# Mutations in a minibinder against a Streptomyces SUKH-4 immunity protein

The binder covers a largely acidic surface of the Streptomyces SUKH-4 immunity protein. A helix bearing exposed tyrosine and isoleucine side chains lies between a tryptophan-bearing strand and a glutamate-rich segment, with aspartates in the adjoining loops.

Target sequence: MSPKLTYAIQSLKGLRNDPARRFLGDVGLPADNLLFGFAEPIARQVEAYGSEREFIRVGESGDDEEFCVDIDTGEVVCINLADASVWHVSESPEKFLACLEEFTSRYPYGESASELEDREVMANTLKEALLAIDATVFDEDPGYWYTILGDVAIGDYSEE

Starting minibinder, 93 residues: MSKRRLSPDELERRVRARLGRYGLKKLPEDQKQAFVDIVRELQEDDLDDLDDDDFERLYPRVTAVVPPELRGNPGLYEAARSAFDIVRRARRR

Here is the predicted structure of the unmutated complex.
Amino acid sequence: MSPKLTYAIQSLKGLRNDPARRFLGDVGLPADNLLFGFAEPIARQVEAYGSEREFIRVGESGDDEEFCVDIDTGEVVCINLADASVWHVSESPEKFLACLEEFTSRYPYGESASELEDREVMANTLKEALLAIDATVFDEDPGYWYTILGDVAIGDYSEE
Amino acid sequence: MSKRRLSPDELERRVRARLGRYGLKKLPEDQKQAFVDIVRELQEDDLDDLDDDDFERLYPRVTAVVPPELRGNPGLYEAARSAFDIVRRARRR
């Protein structure tokens, strides 16, 4: 289990959602995780769902994706920088952390010799666990966590 | 030998999700559907093993249904490769 890093209060200055700001300042997010890379906060403004929304970046995934928190609602989203598209991830940073830990606690997802049916069972079991933590994770369909389940189902997170 | 396949609806959902993860979420609906249809046809073929030559035959069909400015886009290539791999891995054994 990787340690968590908190965000400095000054770097969260623009985050108006009090529960999200307190969680990020007091508990934080993982320093290193299979799905999440810790990143210095940066203000982002992007059009999402027909309106301009303001975010603070808190992390990254690969070269083209950033995890951000909506400054008003505390919603966690993934922004794809290639097209500025926004994907719902979790309703709050606290639930996001719980989902990341649930994913990681189950790693690895089988072996390279595992059958397709076994991998689908692992993906469905993960799906149920995520829904128990955050009922919103599949509100967008297909959405962020759906792609992670798909990766599990085809063996991307297996022990090869 | 029976072939393992995703349902048509599940395949479509996964393929659409892969487009989005590679920066193509904002493609017009008709282009997304054309891409999905190409991948669905691949899954319906009776090929036992899919290999790189099969992908190289698929990819020009993908580039034909998107705007010309995307035909050199690395995201399109990766989305097509990822969708191809979904079908290939569903058939594994």

Helix 1 of the binder lies against target Y146, T147 and D151. The following loop meets target D83 to W87, and helix 4 reaches target I154 and D156. All structures and binding outcomes here are computed rather than measured. Each mutant is made from, and compared with, the best design so far, called the incumbent. Residues belong to the binder unless marked as the target's.

## R18H/G23N

The R18H/G23N mutant, built from the starting design, is predicted to be much the weaker binder. R18 in helix 1 originally forms a salt bridge with target D151, while G23 in the loop skims target N80, A82 and D83. The mutant cannot be placed reliably. Histidine, shorter and mostly neutral, probably cannot keep the bridge, though asparagine may also strain the loop.

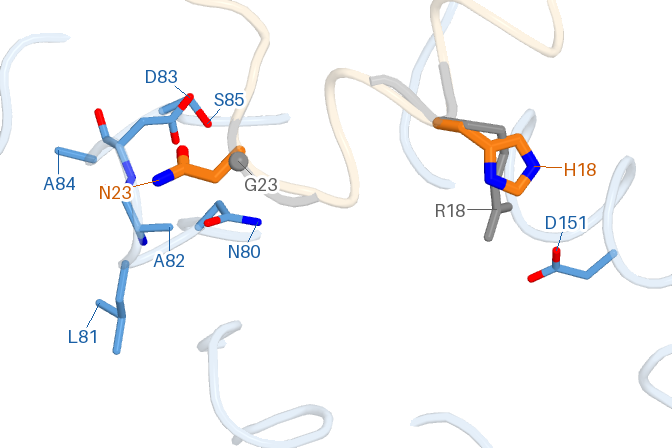
R18H/G23N overlaid on the incumbent's pose, with old side chains gray, new ones orange and target residues, including N80, D83 and D151, blue. The close-ups each come from a single predicted structure, whose polar contacts are dashed; some don't hold up in repeat predictions, and the text doesn't count them.

## R14A/I38V

Owing to R14A/I38V, the modelled complex weakens. R14 in helix 1 rests against target Y146 in the incumbent, whereas I38 in helix 2 makes no persistent contact. The new arrangement is uncertain. Alanine may leave the tyrosine less covered, and valine could loosen the binder's own packing.

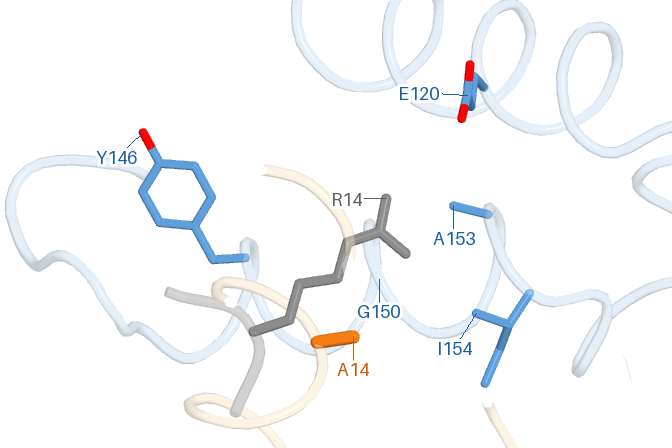
R14A beside target Y146, G150 and I154.

## R13E/K26R

Introduced into the incumbent, R13E/K26R produces a large loss in predicted binding. R13 in helix 1 normally pairs with target D141 and lies against target Y146. K26 hydrogen-bonds to the backbone of target D83 and touches target S85. No dependable binding mode emerges. Glutamate facing aspartate suggests repulsion, although the conservative loop mutation may contribute.

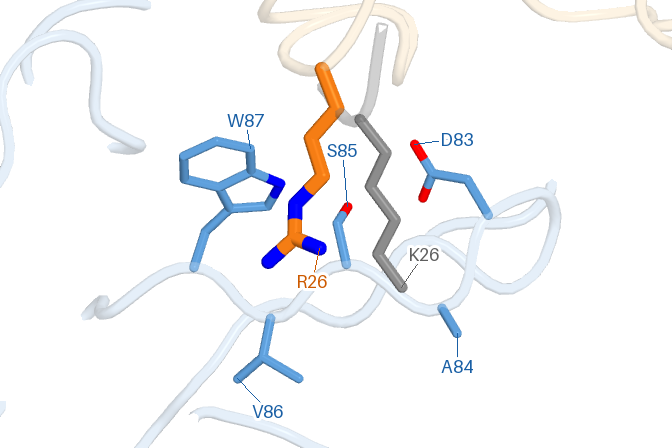
K26R beside target D83, S85 and W87.

## K26G/R89D

The K26G/R89D mutant is computed to bind far more weakly, and its position on the target is unresolved. The incumbent's R89, in helix 4, bridges to target D156 and meets target I154 through packing and a hydrogen bond to its backbone. Aspartate would oppose that acidic site, while glycine removes the lysine that reaches target D83.

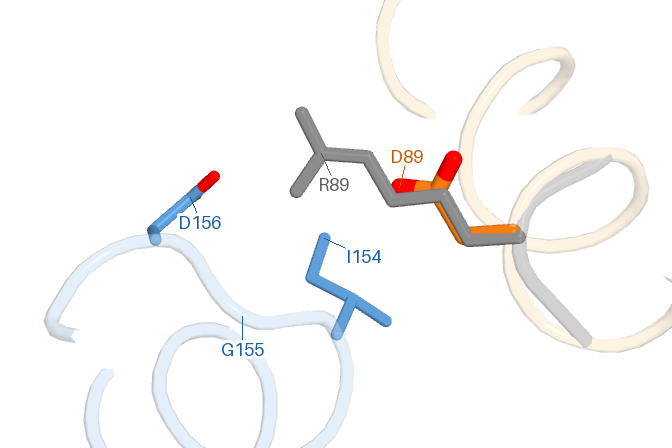
R89D overlaid on the incumbent's pose near target I154 and D156.

## E10L/R89P

With E10L/R89P, the predicted complex weakens sharply and has no well-defined geometry. Leucine cannot reproduce the hydrogen bond from E10 in helix 1 to target Y146. Proline removes the charge that pairs with target D156 and may also distort helix 4.

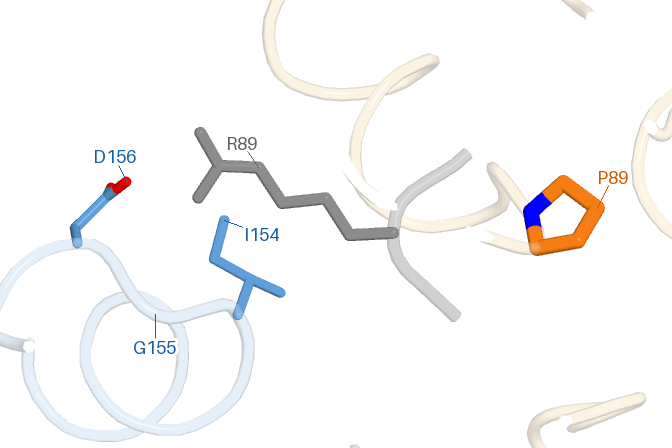
R89P overlaid on the incumbent's pose near target I154 and D156.

## R14Q/R89K

In the incumbent, R14Q/R89K produces a large gain in predicted binding. Q14 retains the contact with target Y146 and adds target G150. K89 keeps the packing against target I154 and the bridge to target D156, exchanging the old hydrogen bond for one from its own backbone to target R119.

Elsewhere, L6, A17 and I86 gain contacts with target L116, T147 and I154, respectively. The less bulky side chains may let both helices settle closer, but their contributions cannot be separated. This mutant becomes the incumbent.

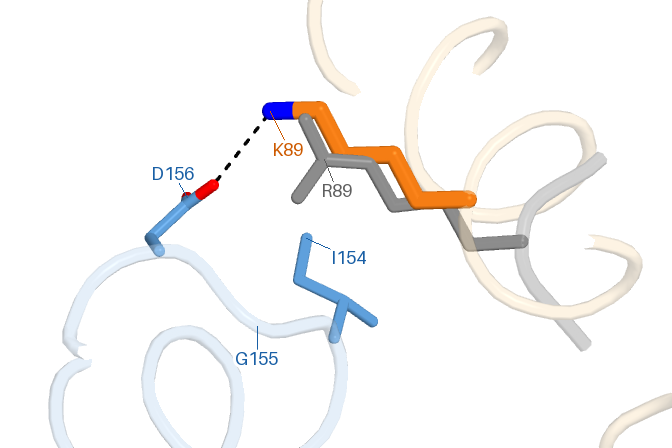
R89K beside target I154, G155 and D156.

## R18Q/G23E

Built from the new incumbent, R18Q/G23E is expected to be a far weaker binder. Its contacts cannot be assigned with confidence. Glutamine lacks the charge with which R18 engages target D151, and glutamate at loop position 23 would bring an acid near target D83. Either could account for the loss.

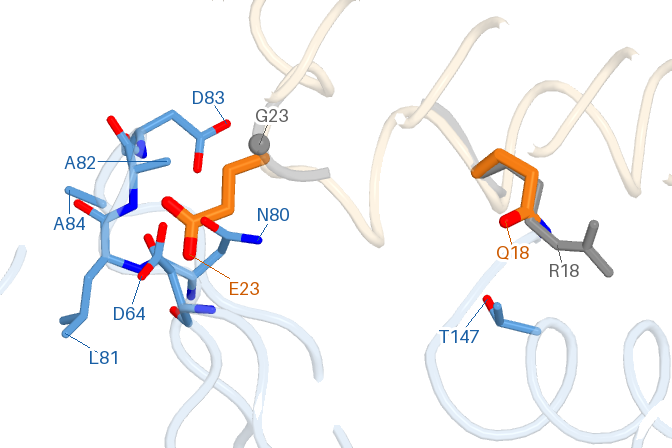
R18Q/G23E overlaid on the incumbent's pose near target N80, D83 and T147.

## A17H/R93V

Owing to A17H/R93V, the modelled complex weakens greatly. A17 fits against target P142, Y146 and T147, but histidine retains only the last. The terminal residue 93 grazes the target in either form. Although the G20 backbone gains a hydrogen bond to target N80, K25 loses its bridge to target E140 and K26 leaves target S85. Bulk at position 17 may displace helix 1 and the following loop.

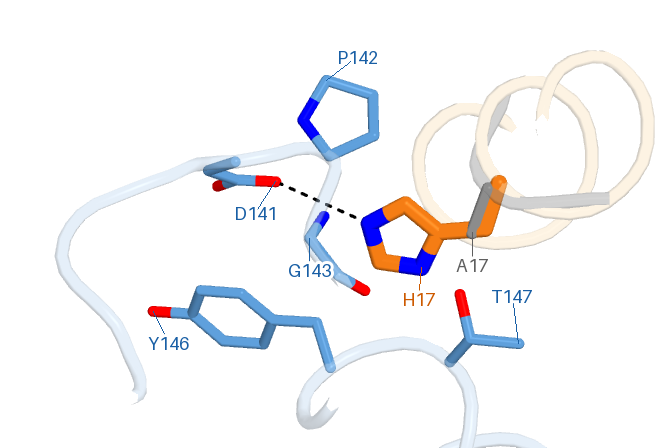
A17H beside target P142, Y146 and T147.

## R21K/K89F

Introducing R21K/K89F produces a steep loss in computed binding. Like the incumbent's R21 in helix 1, K21 bonds to target N80 and D151, and it adds packing against target W87 and T147. F89 still touches target I154 but loses the bonds to target D156 and R119. The contacts recently gained by L6, A17 and I86 also disappear, making the lost charge at position 89 a plausible cause.

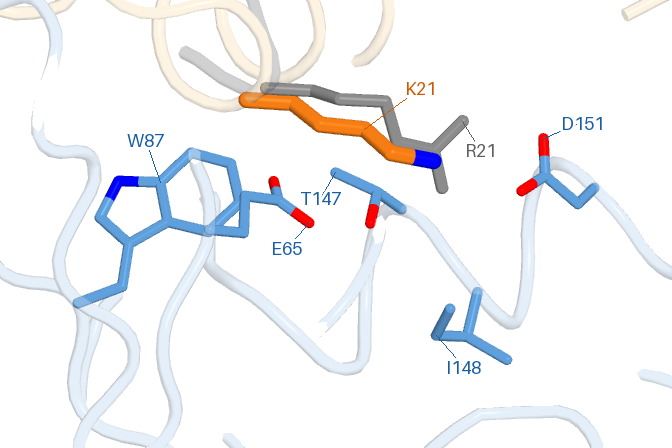
R21K among target E65, W87, T147 and D151.

## R4Y/R18M

The R4Y/R18M mutant is predicted to be much the weaker binder, with no trustworthy placement. R4, in the N-terminal loop, only brushes target L116 in the incumbent. Methionine preserves much of the length of R18 but cannot form its salt bridge to target D151, which suggests that charge matters here, although R4Y may share responsibility.

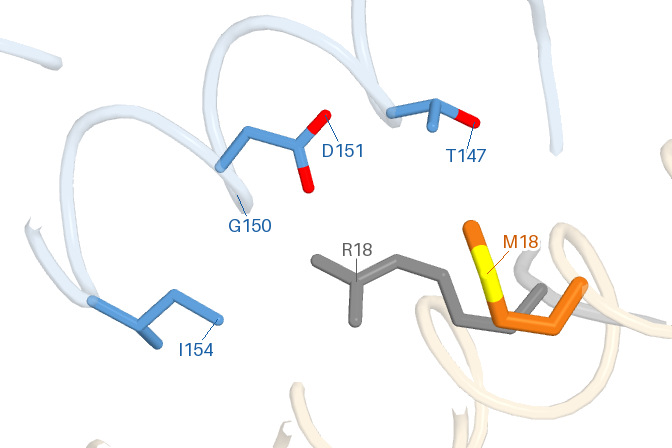
R18M beside target T147, D151 and I154.

## R4Q/Q14L

With R4Q/Q14L, the computed complex weakens markedly. Q4 gains packing against target E115 and L116 and a hydrogen bond to the latter's backbone. L14 keeps target G150 but trades target Y146 for I154. Leaving the tyrosine may be costly, but the contacts do not readily explain so large a loss.

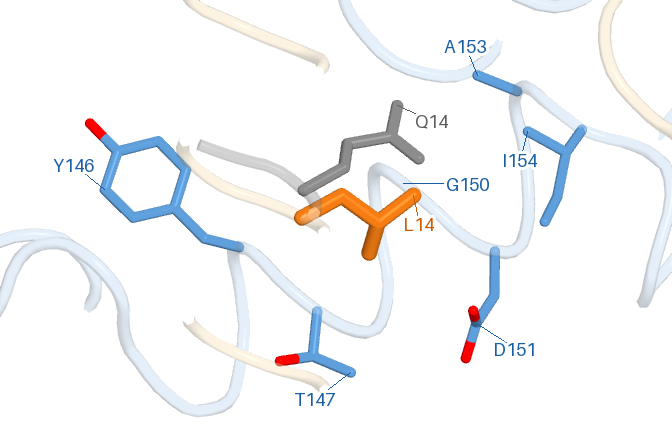
Q14L beside target Y146, G150 and I154.

## Q14R/K25G

Placed in the incumbent, Q14R/K25G produces a large predicted loss in binding and leaves the pose uncertain. Position 14 reverts to its bulkier starting residue. Glycine removes a loop lysine that lies across target S85 and W87, hydrogen-bonds to the backbone of target V86 and pairs with target E140, so the loop probably loses an anchor.

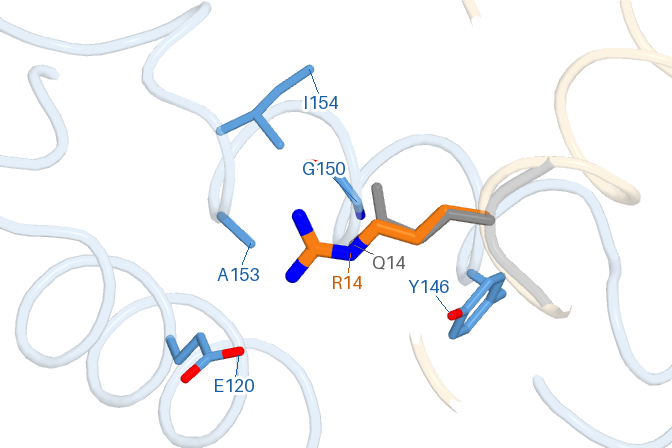
Q14R overlaid on the incumbent's pose near target Y146 and G150.

## Q14Y/K32L

The Q14Y/K32L mutant is modelled as a far weaker binder. Y14 keeps target G150, exchanges target Y146 for I154 and hydrogen-bonds to target D151. Position 32 in helix 2 stays out of the interface. R21 gains a bridge to target E65, but E10 approaches the like-charged target E120, suggesting an unfavorable shift of helix 1.

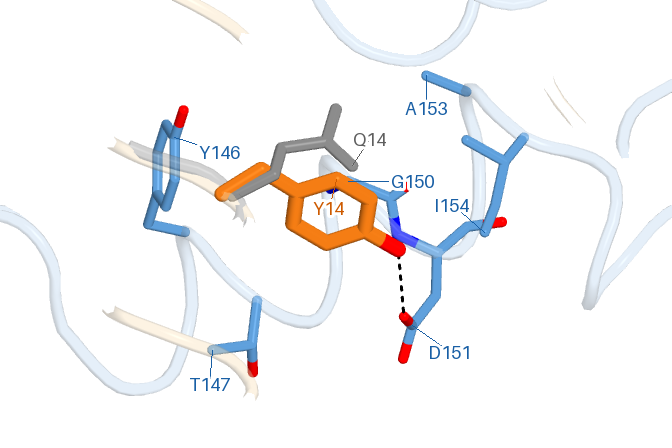
Q14Y beside target Y146, D151 and I154.

## R4Y/R93M

Owing to R4Y/R93M, the predicted complex weakens substantially. Both arginines lightly touch the target around E115 and L116, and neither replacement holds a contact. Packing of L6, A17 and I86 against target L116, T147 and I154 is lost. The terminal charges may provide longer-range attraction to the acidic surface.

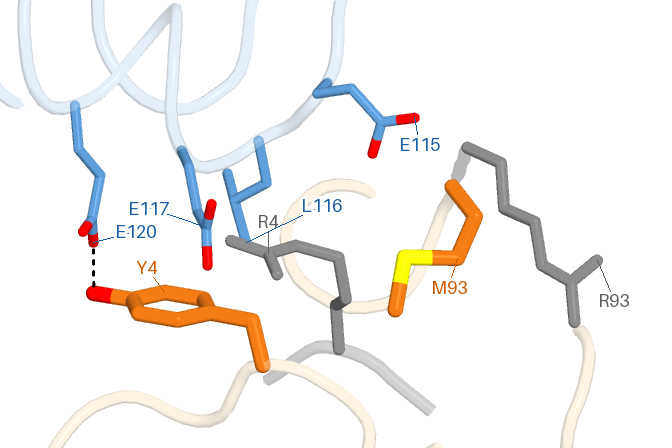
R4Y/R93M with target E115, L116, E117 and E120.

## A17G/G20H

Introduced into the incumbent, A17G/G20H produces a gain in predicted binding. G17 gives up the alanine's packing and only skims the target. One helical turn along, H20 replaces a glancing contact with packing against target W87 and P142 and a hydrogen bond to the tryptophan. The ring plausibly outweighs the lost methyl group, though neither mutation is tested alone. Both are carried forward.

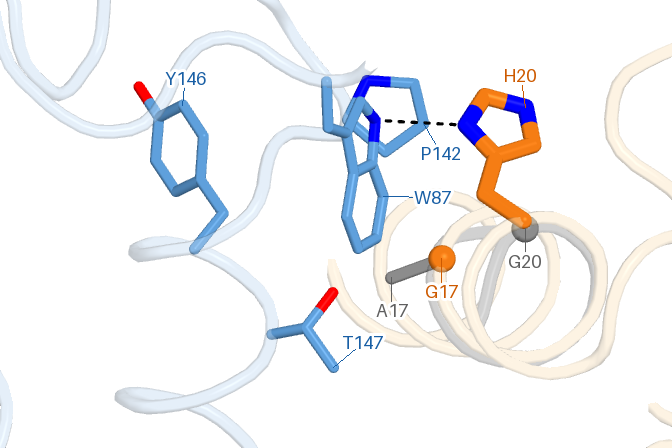
A17G/G20H beside target W87, P142, Y146 and T147.

## G23Q/K26F

Built from this incumbent, G23Q/K26F is expected to be much the weaker binder. Q23 gains packing against target A82 and D83, but F26 loses the lysine's hold on target D83 and S85. The K25 backbone also releases target D83, R21 loses target D151, and R13 leaves target P142. The added packing apparently cannot replace this polar network.

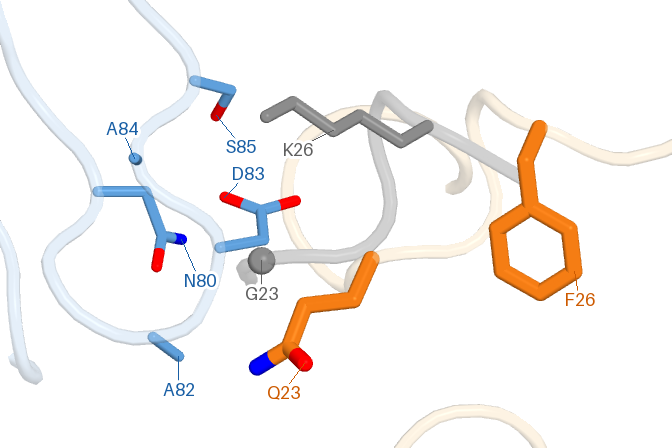
G23Q/K26F beside target A82, D83 and S85.

## The resulting design and the target's preferences

The best design is R14Q/A17G/G20H/R89K, with a confidently modelled interface and far stronger predicted binding than the start.

Final sequence: MSKRRLSPDELERQVRGRLHRYGLKKLPEDQKQAFVDIVRELQEDDLDDLDDDDFERLYPRVTAVVPPELRGNPGLYEAARSAFDIVRKARRR

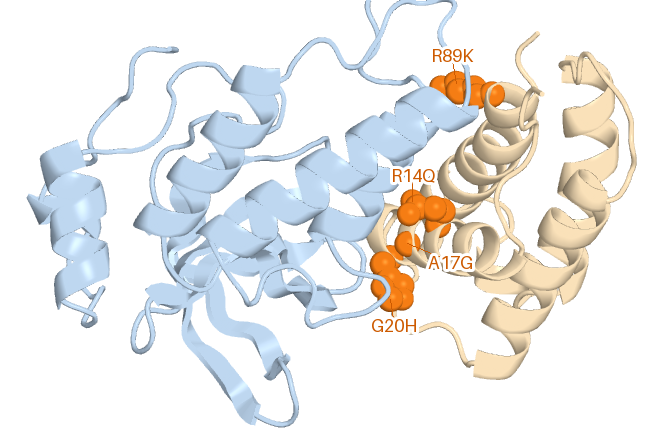
The final complex, with the target pale blue, the binder pale orange and side chains that differ from the start as orange spheres.

The predictions favor positive side chains facing the target's acids: K3, R13, K25 and K89 pair with target E120, D141, E140 and D156, respectively, while R18 and R21 share target D151. K25 and K26 also fasten the loop to the target's backbone. Nonpolar contacts come from L6 against target L116 and I86 against target I154.

Along helix 1, the favored combination is a medium-sized polar glutamine at 14, a very small residue at 17 and a hydrogen-bonding histidine ring at 20 against target W87. Because every mutant carries two mutations, these assignments remain inferences. The predictions argue against neutralizing or reversing the interface's positive charges, stripping the arginines from both termini, enlarging position 17, and placing leucine or tyrosine at 14.